Minibinder variants against assimilatory nitrite reductase [NAD(P)H] small subunit

The target is the bacterial assimilatory nitrite reductase [NAD(P)H] small subunit.

Target sequence: MAEWKSICELDEIPRMGSRVVRSTSGNIAIFRTSGGEVFALRDQCPHKGGPLSQGLVHGNQVTCPLHGWKLRLDTGEAVAPDEGCTRRYPVRIDSGTVFLQL

Starting binder: NILDLDTPESKDDPPGGVEIFRRYREIALKVEKEGKFDLKKFRELLREIRRLAKNASGALRRRYLMYLKFFIEIIGELLKEKGIDPDNQ

Predicted complex (target, then binder):
């Protein structure tokens, strides 16, 4: 039974930006889109391990800063023609507080 | 288990990254929300990234150069999606 953990207030995550959660299993990037949606991915590009949290957020995607791979925020999957994925973590927003399920 | 969250200081990687991303978000959000592109601010942002790259070496310099490339590419894609001609600003 996975527990929901409170992380931060929604407004602490910049639109078209991210915050980084450090965990015992590695870093997790929590992204916020221009429309205000929130997604969480392992902070590791499937290509060469680039830090997605330092990438460019645009639309429903993030571009890794090392080699420009684009990952879908809603699935963690690389955009064609690239292949691979990074782990996606369930996110819930309750009364302006962001919760993460590990 | 969750250990902690980042801080503004820990997110300044590469150095100056917090500010150049803040400027990117300002420009990109205006395009997304208002359909308006501030070419002057974008050129100033690129000039700052070029300055940072010029003053860096090795992996750090490469990191700034990749940001330069990606900011141009991503803003260009966004403008195309919105039907904005950057030369008509």
């Amino acid at each position: 039974m996975a527990e929901w953990k409170s992380i931060c207030e929604l407004d602490e995550i910049p639109r078209m930006g991210s915050r980084v959660v450090r965990s015992t299993s590695g870093n997790i990037a929590i992204f916020r889109t221009s429309g205000g949606e929130v997604f969480a991915l392992r902070d590791q590009c499937p290509h060469k391990g680039g830090p997605l949290s330092q990438g460019l957020v645009h639309g429903n995607q993030v571009t890794c800063p090392l080699h420009g791979w684009k990952l879908r925020l809603d699935t963690g999957e690389a955009v064609a023609p690239d292949e691979g994925c990074t782990r996606r973590y369930p996110v819930r927003i309750d009364s302006g507080t962001v919760f993460l399920q590990l | 288990n969750i250990l902690d969250l980042d801080t503004p200081e820990s997110k300044d990687d590469p150095p100056g990254g917090v500010e150049i991303f803040r400027r990117y978000r300002e420009i990109a959000l205006k395009v997304e929300k208002e359909g308006k592109f501030d070419l002057k601010k974008f050129r100033e942002l690129l000039r700052e990234i070029r300055r940072l790259a010029k003053n860096a070496s090795g992996a750090l310099r490469r990191r700034y150069l990749m940001y330069l490339k990606f900011f141009i590419e991503i803003i260009g894609e966004l403008l195309k999606e919105k039907g904005i001609d950057p030369d008509n600003q």

Nothing here is measured; every structure and every outcome is a computed prediction.

1. The first mutant combines p.Arg25Val and p.Lys33His in the binder's first helix, and it is predicted to bind far worse than the starting design. Originally, Arg25 lies against target Pro14 and Met16, while Lys33 hydrogen-bonds to the backbone of target Ser34 and sits near the like charge of target Arg15. The mutant cannot be placed reliably, so there are no new contacts to compare. Valine is short and a poorer helix former than arginine, which may matter, but neither replacement can be blamed alone. The starting design remains the current lead.

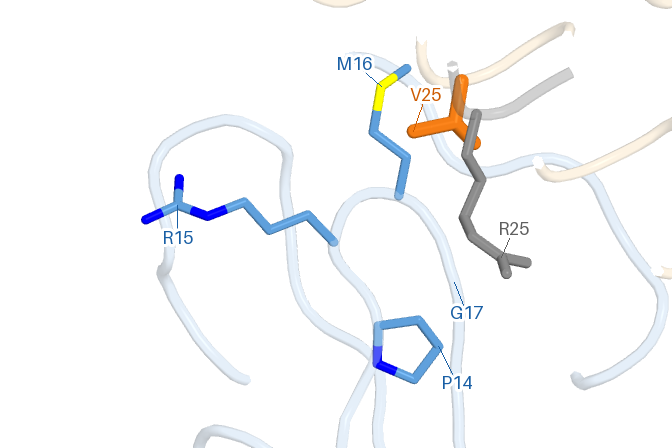
The binder's p.Arg25Val beside target Pro14, Arg15, Met16 and Gly17, with the old side chain in gray, the new one in orange and target residues in blue. Throughout, dashed lines are the polar contacts of just the one model drawn; the description keeps to bonds found in a majority of the models.

2. With p.Leu29Asp, in the same helix, predicted affinity decreases sharply. The binder's leucine nestles against target Arg15, Met16 and Ser34, whereas the aspartate mutant yields no trustworthy model of the complex. An acid near an arginine might look attractive, but the likely cost is losing nonpolar cover for target Met16 and partly burying a charge. The leucine stays.

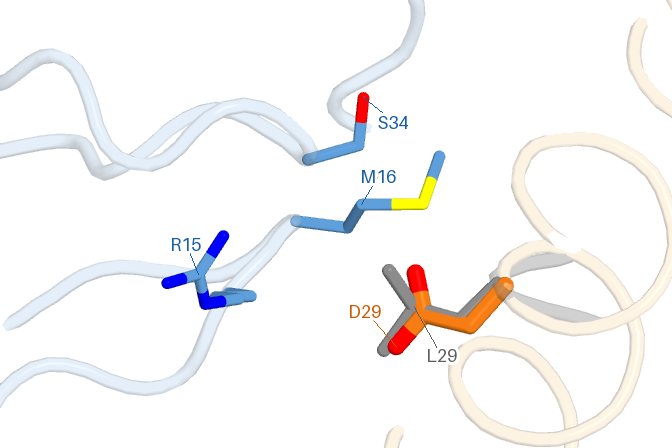
The binder's p.Leu29Asp, overlaid on the earlier design's pose, with target Arg15, Met16 and Ser34.

3. In the loop before the binder's first helix, p.Asp13His leaves predicted affinity about the same. Aspartate only grazes target Gln54, and the histidine ring rests against it more fully. Extra contact between polar groups may gain little over their contact with water. The replacement is not kept.

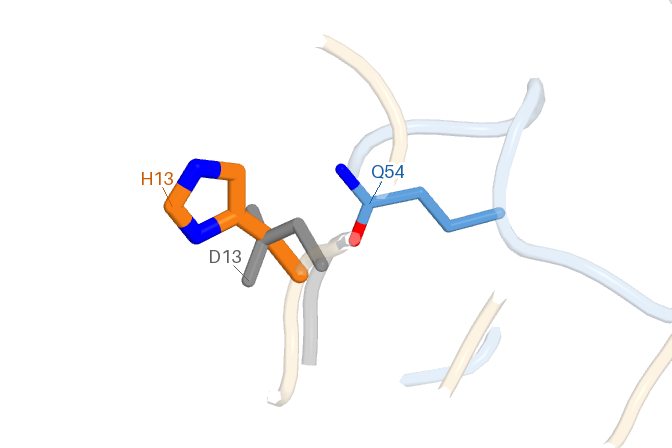
The binder's p.Asp13His next to target Gln54.

4. At the binder's N-terminus, p.Asn1Gln is level with the current lead by the score. Both residues form a backbone-to-backbone hydrogen bond with target Thr24, although the mutant loses a further bond to that threonine. Main-chain pairing probably matters more here than the length of the amide side chain. Asn1 is retained.

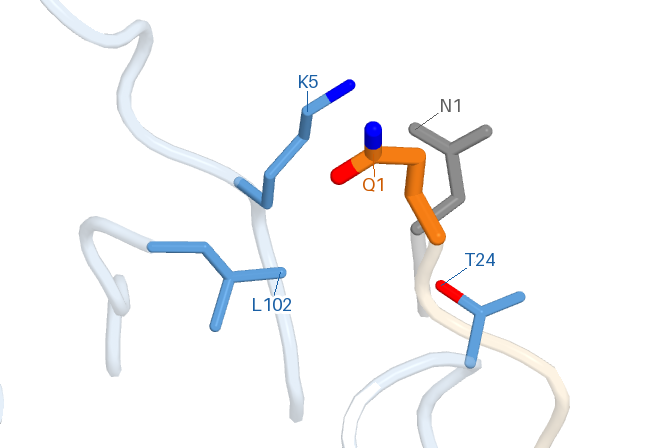
The binder's p.Asn1Gln with target Lys5, Thr24 and Leu102.

5. The replacement p.Arg63Tyr, in the binder's third helix, is expected neither to help nor to hurt. Tyrosine hydrogen-bonds to target Gln54 as arginine does, suggesting that the positive charge is dispensable. Contacts elsewhere shift in both directions: target Leu56, for example, gains binder Tyr24 as a partner and loses binder Phe70. The current lead stands.

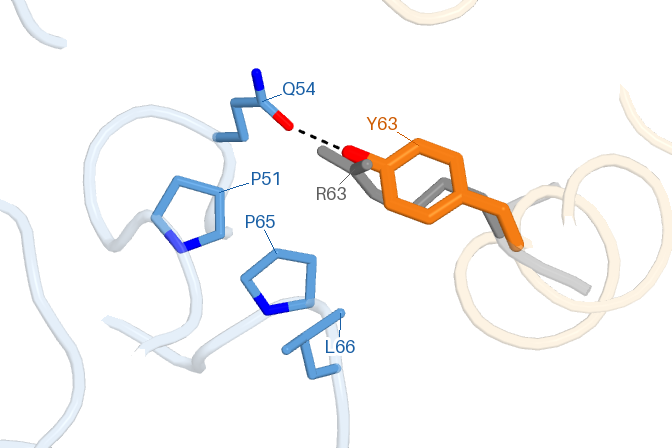
The binder's p.Arg63Tyr among target Pro51, Gln54, Pro65 and Leu66.

6. In the binder's short strand, p.Asp4Glu is predicted to bind about as well as the current lead. Aspartate pairs with the backbone of target Arg22, lies against that residue and forms a salt bridge with it. The longer glutamate keeps the pairing and packing but loses the salt bridge, and binder Leu5 slips off target Val21. That ion pair apparently contributes little. The mutant is set aside.

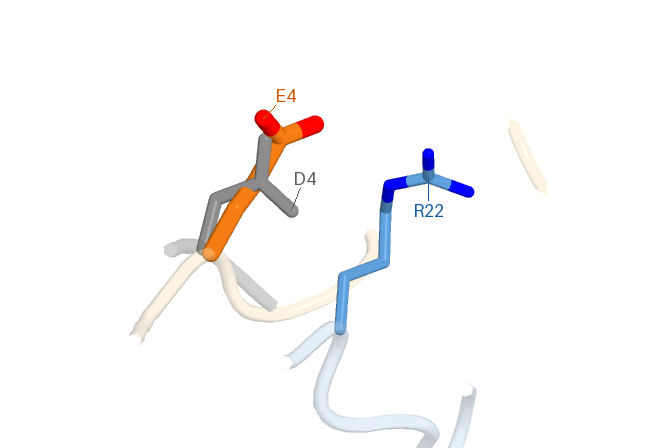
The binder's p.Asp4Glu opposite target Arg22.

7. Together, p.Ala28Tyr in the first helix and p.Phe71Thr in the third are predicted to bind far better. Binder Ala28 reaches only target Met16. Tyrosine keeps that contact, extends to target His58 and hydrogen-bonds to the backbone of target Gly59. Meanwhile, the contact of binder Phe71 with target Leu56 fades to a faint touch with threonine. Nearby, binder Tyr24 settles against target Met16 and Leu56, and binder Arg25 bonds to the Met16 backbone, while contacts with target Pro14, Arg15 and Gly55 are lost. A ring that fills empty space and anchors its hydroxyl is a plausible source of the gain, but neither replacement is tested alone, so the credit belongs to the pair. Both are carried forward in the new lead.

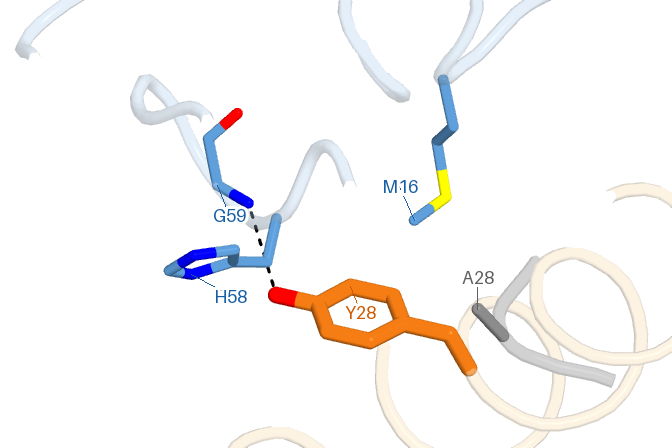
The binder's p.Ala28Tyr with target Met16, His58 and Gly59.

8. Against this new lead, p.Met66Arg in the third helix makes no appreciable difference to predicted affinity. The binder's methionine only brushes target Pro65 and Leu66. Arginine lies along target Leu66 and hydrogen-bonds to its backbone, but the cost of immobilizing a long, well-hydrated side chain may cancel the benefit. Methionine stays.

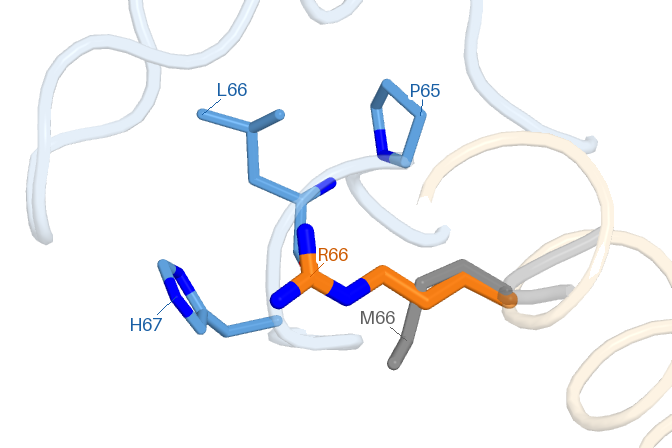
The binder's p.Met66Arg near target Pro65, Leu66 and His67.

9. A mutant carrying p.Leu3Val in the strand and p.Phe70Leu in the third helix is comparable to the current lead by the score. Valine preserves the backbone pairing with target Arg22 and the contacts with Arg22 and Ser23, but falls short of target Thr24. Where phenylalanine spans target Thr63, Pro65, His67 and Gly68, leucine meets only Thr63. Among other shifts, binder Glu77 loses a salt bridge to target Lys70, while binder Arg63 and Met66 move onto target Leu66 and Pro65, respectively, which may compensate. Neither replacement is adopted.

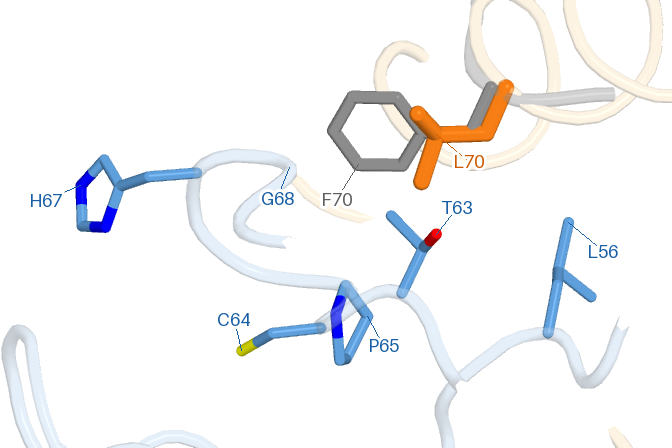
The binder's p.Phe70Leu with target Leu56, Thr63, Pro65, His67 and Gly68.

10. Predicted affinity increases with p.Phe21Arg, in the binder's first helix. Phenylalanine contacts target Gln54 and Leu56, and arginine keeps only Gln54. Around it, binder Ser10 gains a hydrogen bond to target Gln54, binder Asp13 closes on the same residue, and binder Tyr24 meets target Val57. Some contacts with target Met16, Ser18 and Arg19 disappear. The arginine's own contacts do not explain the improvement, though a polar side chain may let the binder's loop settle more comfortably around target Gln54. This mutant becomes the current lead.

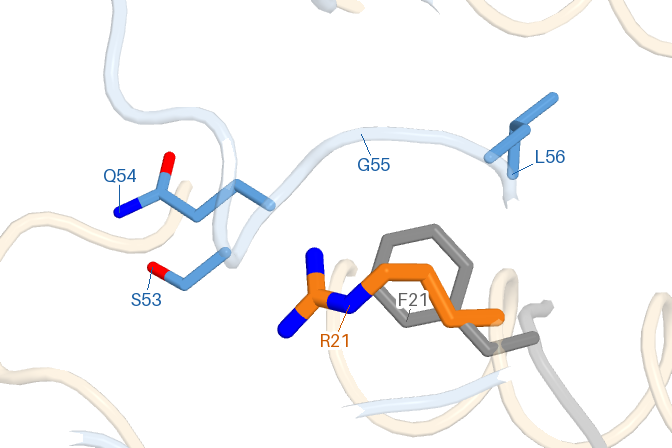
The binder's p.Phe21Arg beside target Ser53, Gln54, Gly55 and Leu56.

11. Back in the strand, p.Leu3Glu is expected to be roughly neutral. Like leucine, glutamate pairs with the backbone of target Arg22 and touches target Ser23 and Thr24. It gives up the packing against Arg22 without forming a salt bridge, and the bond from binder Ser10 to target Gln54 is lost. As with valine here, intact backbone pairing seems to be enough. Leu3 remains.

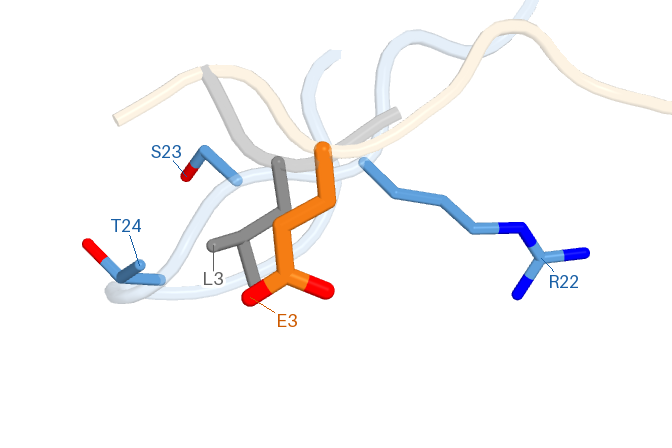
The binder's p.Leu3Glu alongside target Arg22, Ser23 and Thr24.

12. Removing a loop charge through p.Asp13Asn leaves predicted binding essentially unchanged. Either side chain rests against target Gln54, so the charge seems unnecessary. Binder Ser10 again loses its bond to that glutamine without evident cost, which argues against this bond alone explaining the gain in mutant 10. The current lead is kept.

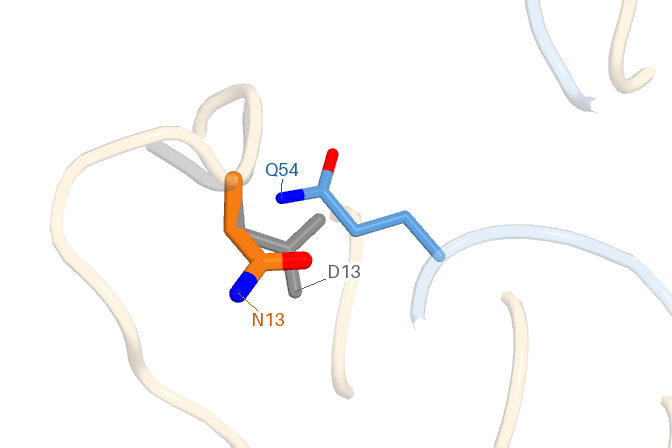
The binder's p.Asp13Asn with target Gln54.

13. The third-helix mutant p.Tyr67Lys is predicted to bind much like the current lead. Lysine reproduces both the tyrosine's hydrogen bond to the backbone of target Gln54 and its contact with target Leu56, and binder Leu5 picks up target Arg19. A hydrocarbon stem ending in a hydrogen-bond donor can apparently stand in for the phenol ring. Tyrosine is retained.

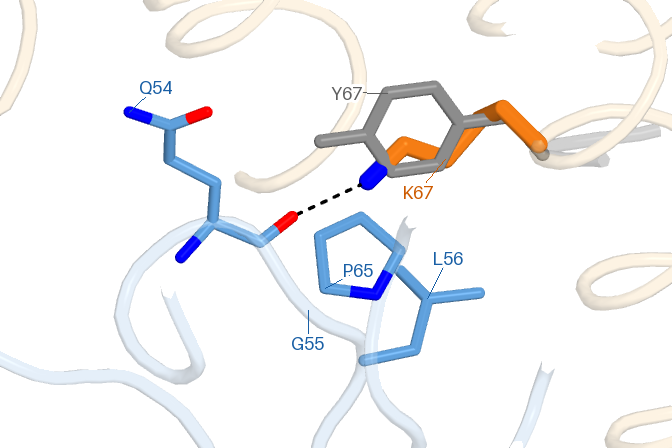
The binder's p.Tyr67Lys near target Gln54, Gly55, Leu56 and Pro65.

14. Combining p.Leu5Ile in the strand with p.Ser10His in the following loop gives a mutant neither superior nor inferior by the score. Leucine touches target Ile7 and Val21, and isoleucine only Ile7. Histidine keeps the serine's hydrogen bond to target Gln54, adds another to target Asn27 and leans on target Val20. The loss and gains may offset each other, or all may be minor. Neither replacement goes forward.

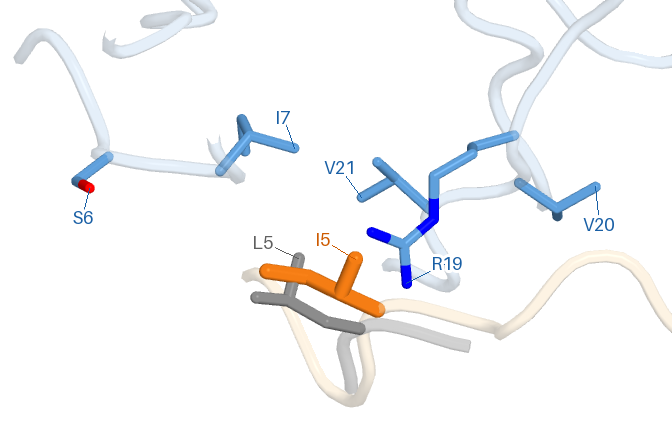
The binder's p.Leu5Ile with target Ile7, Arg19, Val20 and Val21.

15. On its own, p.Leu5Met has little effect on predicted affinity. Methionine, like isoleucine, holds on to target Ile7 and lets go of target Val21. With no second replacement to mask a loss, this suggests that the Val21 contact is not essential from this position. The current lead is unchanged.

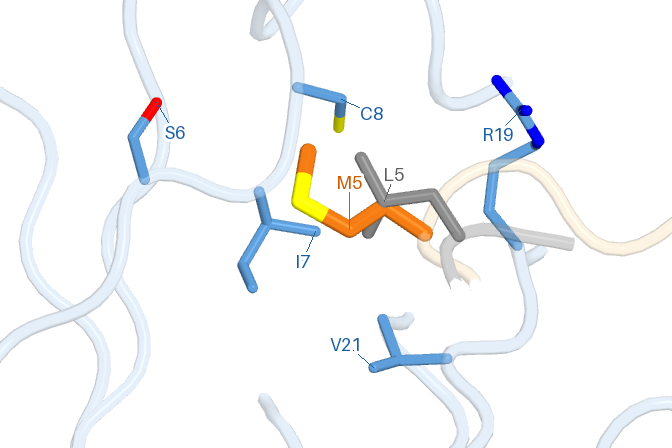
The binder's p.Leu5Met among target Ser6, Ile7, Cys8, Arg19 and Val21.

16. In the first helix, p.Lys33Trp is expected to bring neither benefit nor harm. The binder's lysine contacts target Ser34 and bonds to its backbone, but sits close to the positive target Arg15. Tryptophan removes that repulsion and lies against both residues while giving up the hydrogen bond, plausibly an even trade. Lysine stays.

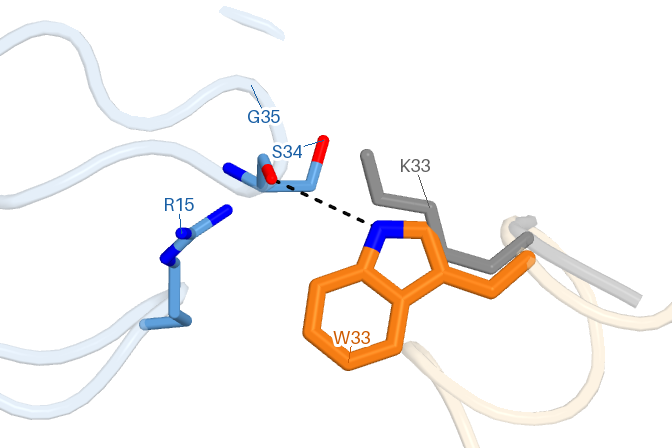
The binder's p.Lys33Trp beside target Arg15, Ser34 and Gly35.

17. With the loop replacements p.Asp12Arg and p.Asp13Glu, predicted affinity holds about steady. Binder position 12 hardly reaches target Gln54 with either charge, and glutamate at 13 contacts that glutamine as aspartate does. The bond from binder Ser10 to target Gln54 drops out once more. This loop seems tolerant of varied polar side chains, and the pair is not kept.

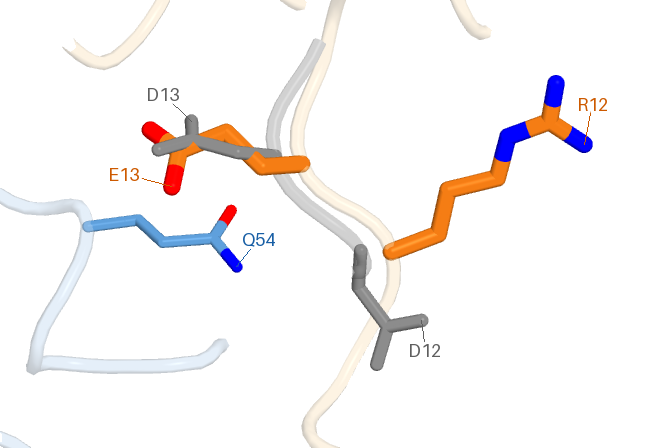
The binder's p.Asp12Arg and p.Asp13Glu with target Gln54.

The best design overall is mutant 10, which carries p.Phe21Arg, p.Ala28Tyr and p.Phe71Thr. It is predicted to bind far better than the starting design, and its interface is modelled with confidence.

Final binder: NILDLDTPESKDDPPGGVEIRRRYREIYLKVEKEGKFDLKKFRELLREIRRLAKNASGALRRRYLMYLKFTIEIIGELLKEKGIDPDNQ

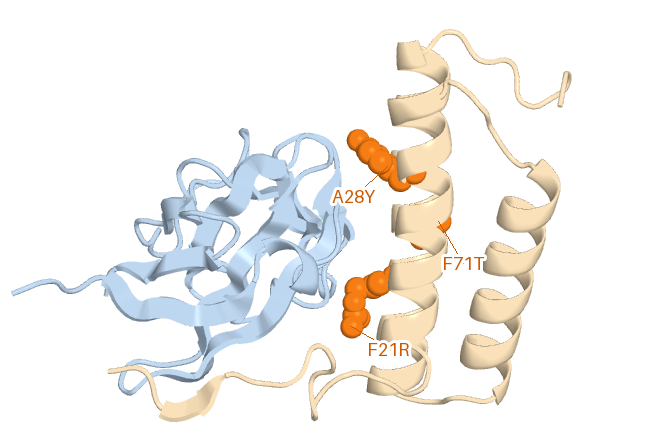
The whole final complex, with the target in pale blue, the binder in pale orange and the side chains that differ from the start as orange spheres.

For this target, the predictions favor a binder whose first helix covers target Met16 and reaches toward target His58 and Gly59. That means Arg25, a nonpolar Leu29 and a large, hydrogen-bonding Tyr28 on the binder, the last supported only in combination with Thr71. Binder Tyr24, Tyr67 and Ile74 cover target Leu56, and position 67 accepts either tyrosine or lysine, each offering a nonpolar body and a donor tip. Beside target Gln54, arginine is favored over phenylalanine at binder position 21.

The models also consistently pair the backbone of the binder's N-terminal segment with the target stretch from Val20 to Thr24. Side chains there are more forgiving, with leucine, isoleucine or methionine at binder position 5 all reaching target Ile7. Extra contacts from binder positions 10, 13 and 66 bring no clear predicted gain. The changes to avoid on the binder are aspartate at 29 and the combination of valine at 25 with histidine at 33, both of which alter the helix face that meets target Met16 and Ser34.